The target is a thioesterase domain-containing protein from Bacillaceae.

Target sequence: MDIIEEFNHFIDESSEQEKEAMKLLLNSLKAKRENTNLTYIASLLQFKTTLLDENLLEMEMPNSPLLDNSLGIVHGGLTATLLDTALGTLASHVPGNKKGAVTVELKVDFLSPGIGEKFICRAEVVHNGRQLVRMEGKVRNEKGNLIASATGTFFKLPE

Starting minibinder sequence: SVYLPGGPPDFQKQVRRVFIRYWGRALPELDARADELAASPGAAEAKAVVAEARKVLGRLAYKFATGSAPDAELDRMMDEMHRKERRIRRLLQ

A model of the two together, with the target as the first chain:
Amino acid sequence: MDIIEEFNHFIDESSEQEKEAMKLLLNSLKAKRENTNLTYIASLLQFKTTLLDENLLEMEMPNSPLLDNSLGIVHGGLTATLLDTALGTLASHVPGNKKGAVTVELKVDFLSPGIGEKFICRAEVVHNGRQLVRMEGKVRNEKGNLIASATGTFFKLPE
Amino acid sequence: SVYLPGGPPDFQKQVRRVFIRYWGRALPELDARADELAASPGAAEAKAVVAEARKVLGRLAYKFATGSAPDAELDRMMDEMHRKERRIRRLLQ
Repeated sequence: MDIIEEFNHFIDESSEQEKEAMKLLLNSLKAKRENTNLTYIASLLQFKTTLLDENLLEMEMPNSPLLDNSLGIVHGGLTATLLDTALGTLASHVPGNKKGAVTVELKVDFLSPGIGEKFICRAEVVHNGRQLVRMEGKVRNEKGNLIASATGTFFKLPE
Repeated sequence: SVYLPGGPPDFQKQVRRVFIRYWGRALPELDARADELAASPGAAEAKAVVAEARKVLGRLAYKFATGSAPDAELDRMMDEMHRKERRIRRLLQ
């Protein structure tokens, strides 16, 4: 059976939630095709990034069926993905860093269930060292409820 | 995870906008500091470097706003601003 026939059979029996998920997947692939600099994870999770200051970044992730664990709460690993991406994006652009950064350590405290319409990570530089960038991040929902907090250490890639 | 230069879509435009805003506020402060330290040996030269930096910033802001320069040119102008900052700090220490 070819992939088109498989897809049509799946669609014919799909729930509304499954159809919503399929639309999100299709849109993420279209976004990736149109913006080759996106990673698949960033497009799938629909990250939107705002640099507020050279040491302060906000990254937003809307809620969707793709995020939920078996209890309808955002999977902690995806909250951690938002944190790693926000902190890493800021660390790779701190003053004096032209080569990028790699995560050395990310410690996440999951403080309350990931419930809400969207999640906003605020990433801050704590210390911009010669080789290492020390980072902090907090994830809140749209109502300001604190979902998670993290510390991270990033290594500046050599020139 | 590995985070390379370039960042998410349109992120470099945000970086340049934040840079221009920062220096728009910082250069008048450096100029005032050089005035406060007018008796020091480096103050006159520091004022001259601030004036040069204001010209570079003006060209950078114009080219950014109009889209009239490639990214590499904008990045070179930002590098020039960093070099002028280091020079000013040396002159005023």

Every structure and binding effect described here comes from computation, not measurement.

In the binder's first helix, Phe11 nestles against the target's Thr49, Leu51, Leu57, Thr89 and His93. What does F11R do?

Result: Predicted affinity decreases sharply, and the starting design remains the incumbent. The model cannot place this variant reliably. A charged side chain probably suits this largely nonpolar patch poorly.

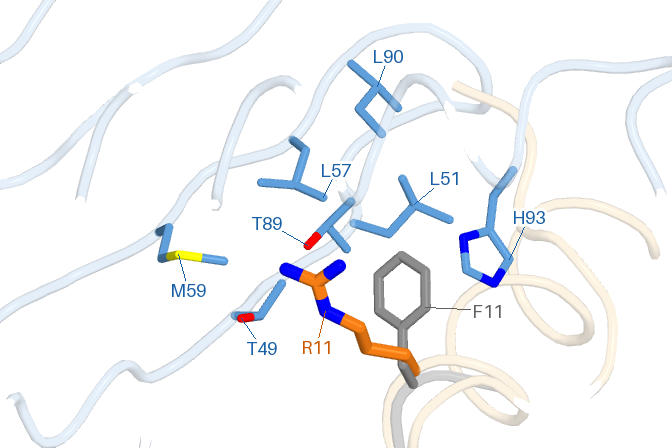
F11R laid onto the earlier design's pose near the target's Leu51, Leu57 and Thr89, with the old side chain gray, the new one orange and target residues blue. Dashes in these pictures mark polar contacts in a single prediction; only those that persist from model to model count as bonds in the text.

Tyr3, in the binder's opening loop, hydrogen-bonds to the target's Asp84 and Thr85 and also touches Gly88 and Phe154. How does Y3S fare?

Result: The variant is far more likely to bind, by the model, and becomes the incumbent. Ser3 keeps only the Gly88 contact and a backbone hydrogen bond with the target's Ala101. Further along, the backbones of binder Gly6 and Gly7 gain hydrogen bonds to target His93 and Asn37. The loop may settle better, though the contacts do not fully explain the gain.

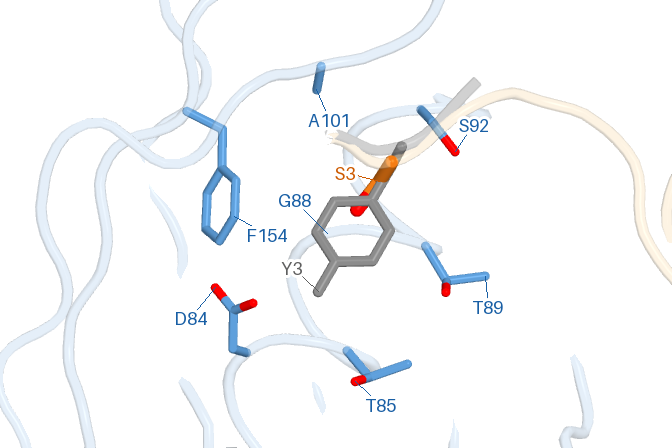
Y3S beside the target's Asp84, Thr85, Gly88 and Ala101.

Phe19, in the binder's first helix, lies against the target's His93 and Pro95. What follows from F19T?

Result: The mutation is predicted to be very harmful and is dropped. Thr19 has no lasting contact with the target, probably because it is too short to reach.

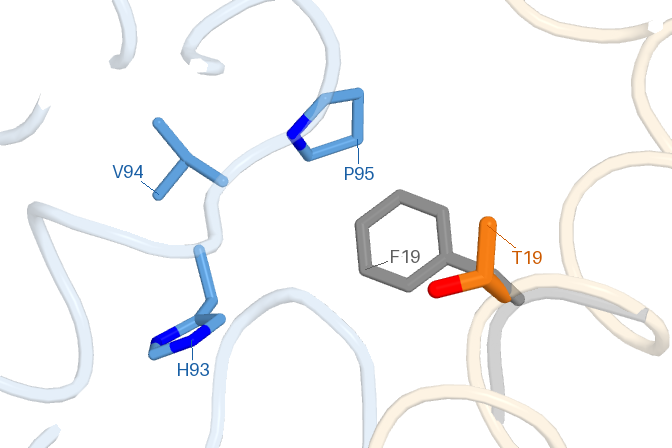
F19T near the target's His93, Val94 and Pro95.

The binder's Ser3 touches the target's Gly88 and Ala101, while Pro28, in the first helix, makes no consistent contact. What about S3Y + P28K?

Result: Predicted affinity increases, and this variant is the new incumbent. Tyr3 regains its contacts with the target's Asp84, Thr85 and Phe154, while Lys28 stays off the interface. Only P28K now separates the design from the start, so it accounts for the net gain, though no direct contact explains how. Removing a proline may steady the helix.

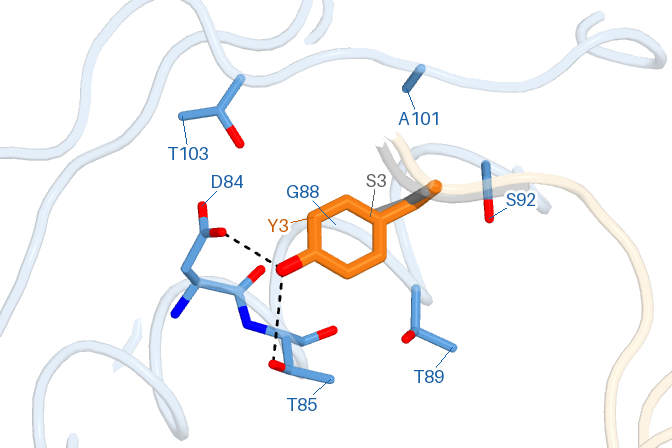
S3Y beside the target's Asp84, Thr85 and Gly88.

Arg25, in the binder's first helix, forms a salt bridge with the target's Glu54. Does R25N change the prediction?

Result: It is predicted to be harmless but no improvement, so the incumbent stays. Asn25 loses the bridge, while binder Arg21 gains a hydrogen bond to the backbone of target Leu52. The bridge appears dispensable.

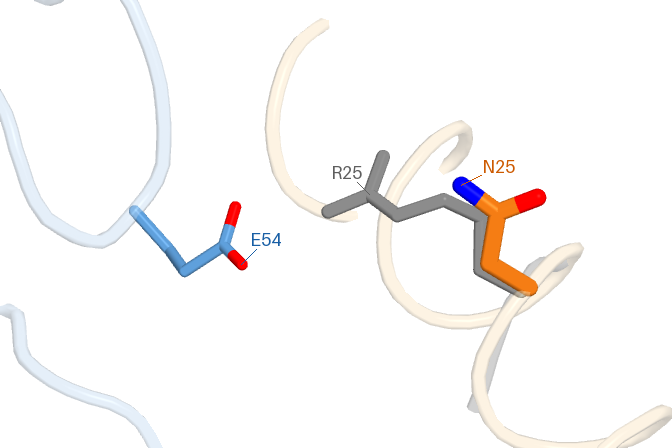
R25N near the target's Glu54.

The binder's loop residue Leu4 grazes the target's Ser92, His93, Lys99, Gly100 and Leu157, and Phe19 rests on His93 and Pro95. What is the effect of L4S + F19H?

Result: The pair is expected to reduce affinity and is not kept. Ser4 hydrogen-bonds through its backbone to target Ser92, and His19 bonds to the backbone of target His93. These bonds may not repay the lost nonpolar contact, but this variant alone cannot show which mutation is responsible.

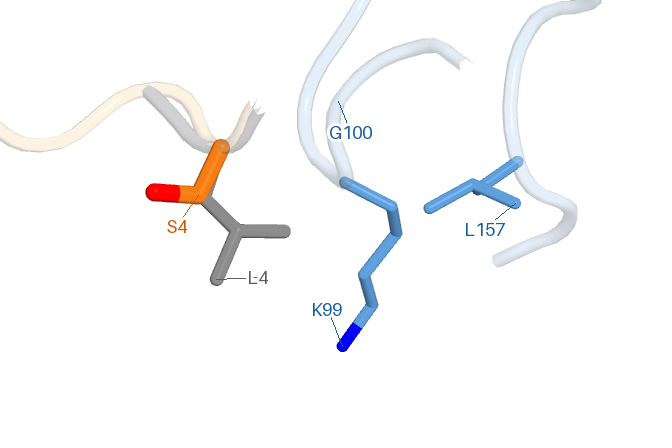
L4S near the target's Lys99, Gly100 and Leu157.

The backbone of binder Gly6 hydrogen-bonds to the target's His93, and Phe11 occupies the patch around target Leu51 and Leu57. How does G6N + F11L compare with the incumbent?

Result: By the model, it is less likely to bind, so it is set aside. Asn6 loses the hydrogen bond and only brushes target Asn37. Leu11 loses both target leucines and merely skims Thr49, Thr89 and His93. Either an underfilled patch or the loss of a flexible glycine could be the cause.

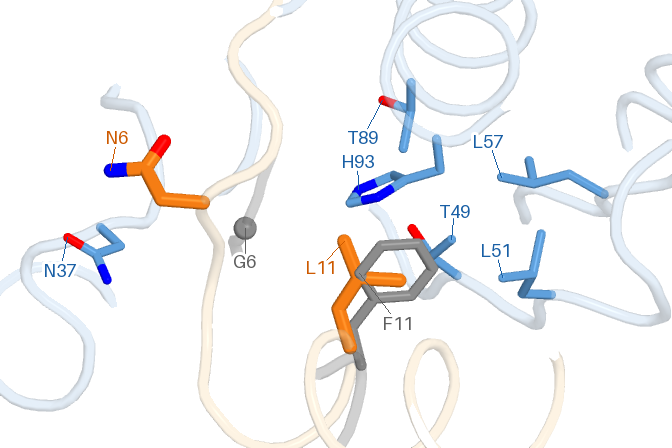
G6N + F11L near the target's Asn37, Leu51, Leu57 and His93.

In the binder's first helix, Val18 sits against the target's Leu51, Asp53 and Glu54, and Arg25 pairs with Glu54. What happens with V18Y + R25H?

Result: A large drop in predicted affinity leaves the incumbent in place. No dependable binding arrangement emerges. Since R25N is tolerated, crowding by the bulky Tyr18 is the likelier cause, although His25 is not tested alone.

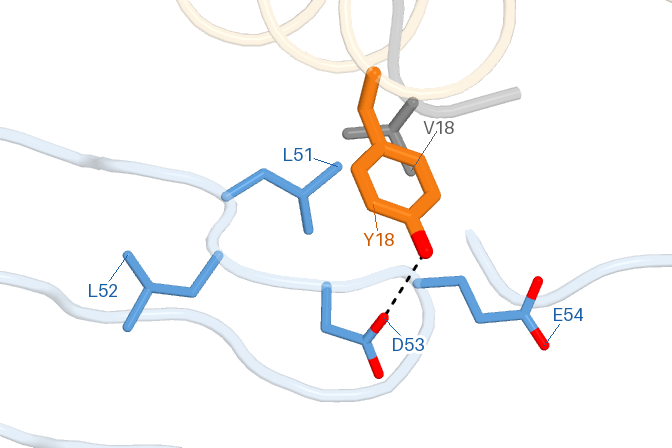
V18Y beside the target's Leu51, Leu52, Asp53 and Glu54.

In the binder's loop, Pro5 contacts the target's Lys98, Lys99 and Gly100, and Pro8 contacts Asn35 and Leu38. Where does P5K + P8H leave the design?

Result: Predicted affinity is about unchanged, and the incumbent holds. Lys5 touches target His93 and Lys99 and hydrogen-bonds to the backbones of Asn97 and Lys99, while His8 keeps only Asn35. Binder Asp79 loses its salt bridge with target Lys98, which now lies near the like-charged binder Arg86. Gains and losses may cancel.

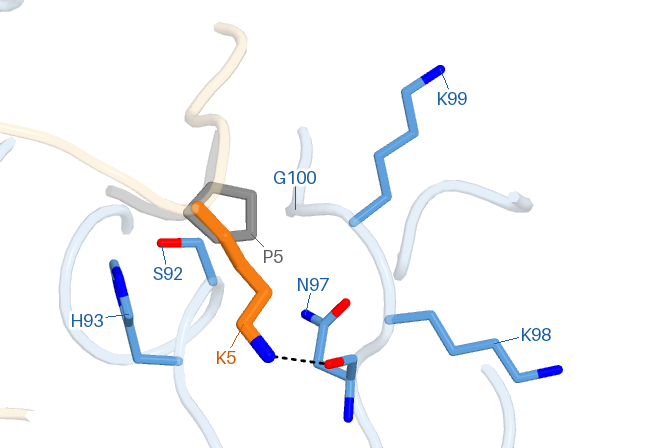
P5K among the target's His93, Asn97, Lys98 and Lys99.

Gln14, in the binder's first helix, hydrogen-bonds to the backbone of the target's Thr49 and Leu51. What does Q14H do?

Result: It is expected to reduce affinity greatly and is discarded. His14 leans on target Thr50 and makes neither bond. Glutamine's flexible amide can probably meet this strand's backbone in a way that a rigid ring cannot.

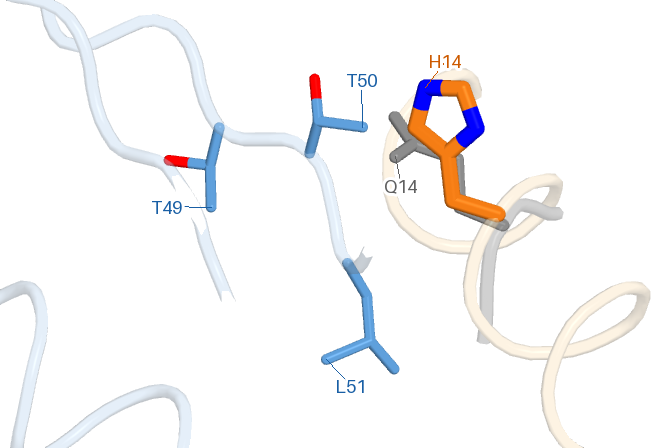
Q14H beside the target's Thr49, Thr50 and Leu51.

Binder Phe19 still rests on the target's His93 and Pro95. How does F19H fare alone?

Result: The model finds the variant about as likely to bind as the incumbent, which stays. His19 trades the nonpolar contacts for a hydrogen bond to the backbone of target His93, apparently an even exchange. This points to L4S, alone or in combination, as the cost in L4S + F19H.

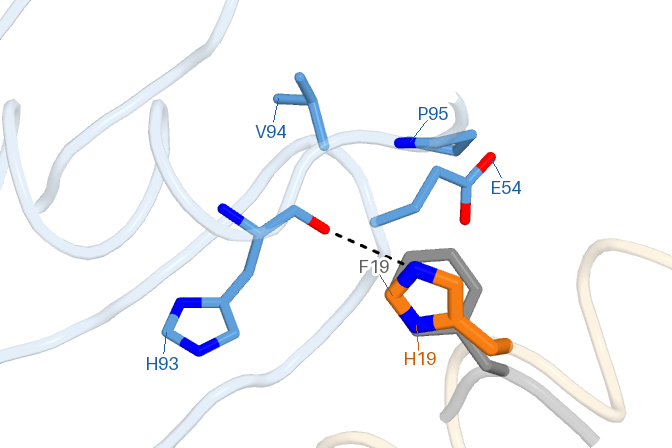
F19H near the target's His93, Val94 and Pro95.

And what if F19R replaces that same ring beside the target's His93 and Pro95?

Result: This is predicted to be harmless, without displacing the incumbent. Arg19 hydrogen-bonds to the backbones of target His93 and Val94. Phenylalanine, histidine and arginine all reach the target where threonine does not, so reach seems to matter more here than chemical class.

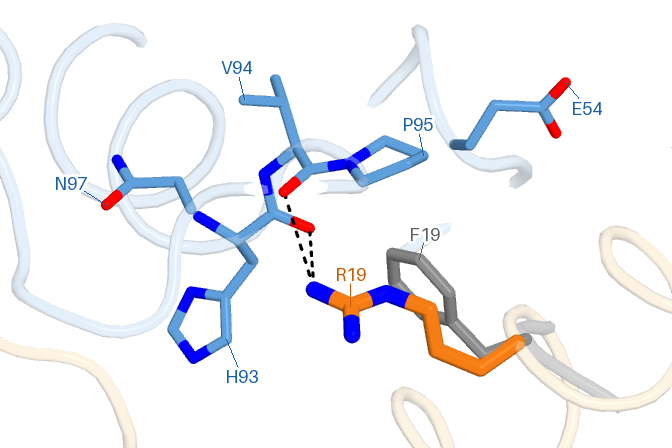
F19R near the target's His93, Val94 and Pro95.

Val2, in the binder's loop, touches the target's Val102, and Phe11 sits among target Thr49, Leu51, Leu57, Thr89 and His93. What comes of V2L + F11Y?

Result: The variant is much less likely to bind, by the model, and is dropped. Its position on the target is uncertain. Tyrosine's added hydroxyl may fit the patch badly, consistent with the other replacements of Phe11, but the larger Leu2 could also contribute.

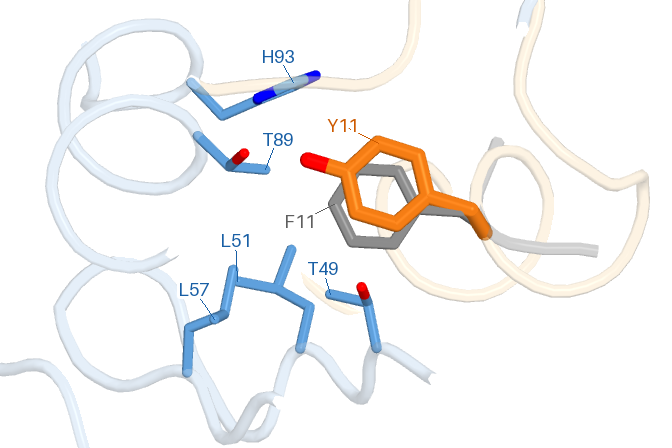
F11Y laid onto the earlier design's pose near the target's Leu51, Leu57, Thr89 and His93.

Binder Tyr3 hydrogen-bonds to the target's Asp84 and Thr85 and lies against Gly88 and Phe154. What is the effect of Y3N?

Result: Predicted affinity decreases, so Tyr3 stays. Asn3 retains only the Gly88 contact and the backbone bond with target Ala101. Serine makes those same contacts yet improves the starting design, so the lost ring is not a complete explanation. The effect may depend on the background, which now includes Lys28.

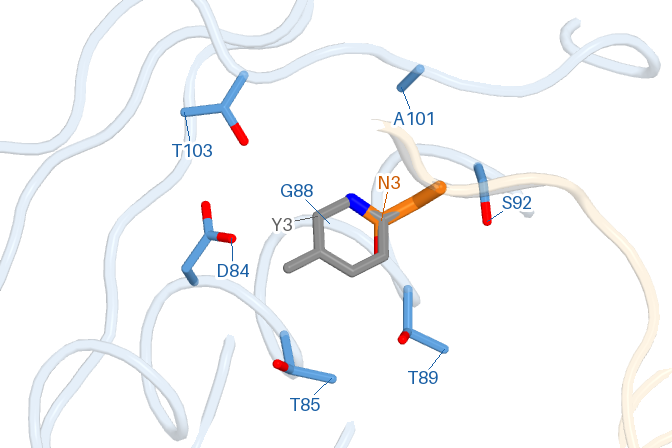
Y3N beside the target's Asp84, Thr85, Gly88 and Ala101.

Pro8, in the binder's loop, rests against the target's Asn35 and Leu38. How does P8S compare?

Result: It is expected to leave affinity much the same and is not adopted. Ser8 only brushes target Asn35, suggesting that the proline's contacts contribute little.

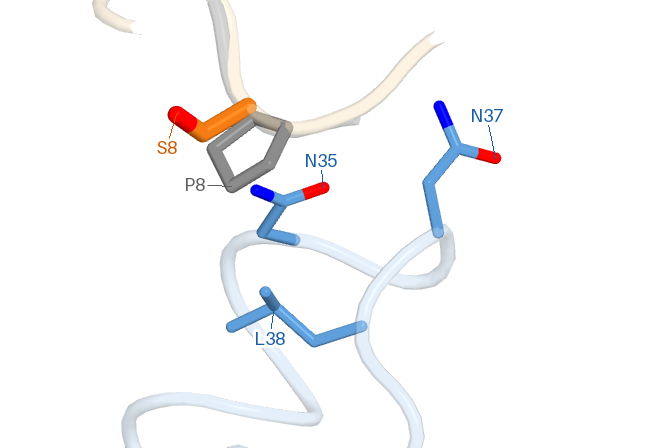
P8S near the target's Asn35, Asn37 and Leu38.

The best design overall is the incumbent produced by S3Y + P28K. It differs from the start only by P28K, yet is far more likely to bind, by the model, and its interface is predicted with confidence.

Final sequence: SVYLPGGPPDFQKQVRRVFIRYWGRALKELDARADELAASPGAAEAKAVVAEARKVLGRLAYKFATGSAPDAELDRMMDEMHRKERRIRRLLQ

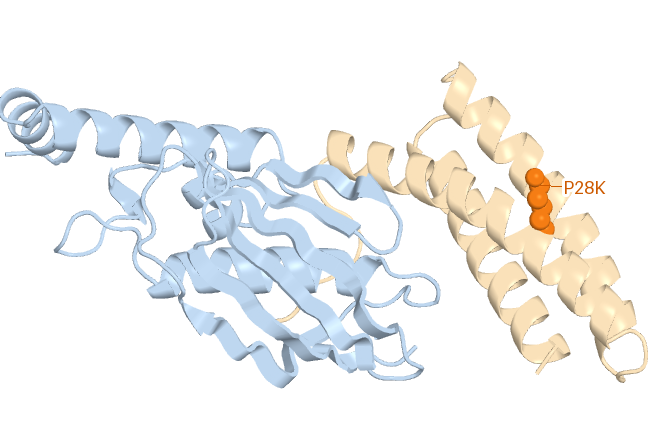
The final complex, with the target pale blue, the binder pale orange and the side chain that differs from the start shown as orange spheres.

The predictions favor a binder whose first helix puts phenylalanine at position 11 against the target's Leu51 and Leu57, and glutamine at 14 against the backbone of Thr49 and Leu51. Position 19 needs enough reach to meet target His93, which phenylalanine, histidine and arginine all provide. Lysine is preferred to proline at 28, although it makes no steady contact.

In the binder's loop, the favored design pairs backbones with the target's Ala101 and Thr103 and sets Tyr3 against Asp84 and Thr85, though serine at 3 also does well in the starting background. Evidence from paired mutations more tentatively supports keeping binder Val2, Leu4, Gly6 and a compact Val18. Positions 8 and 25 look permissive, and perhaps 5 as well.

The model argues against a charge at binder position 11, histidine at 14, threonine at 19 and asparagine at 3, and probably against other replacements at 11 or a bulky ring at 18.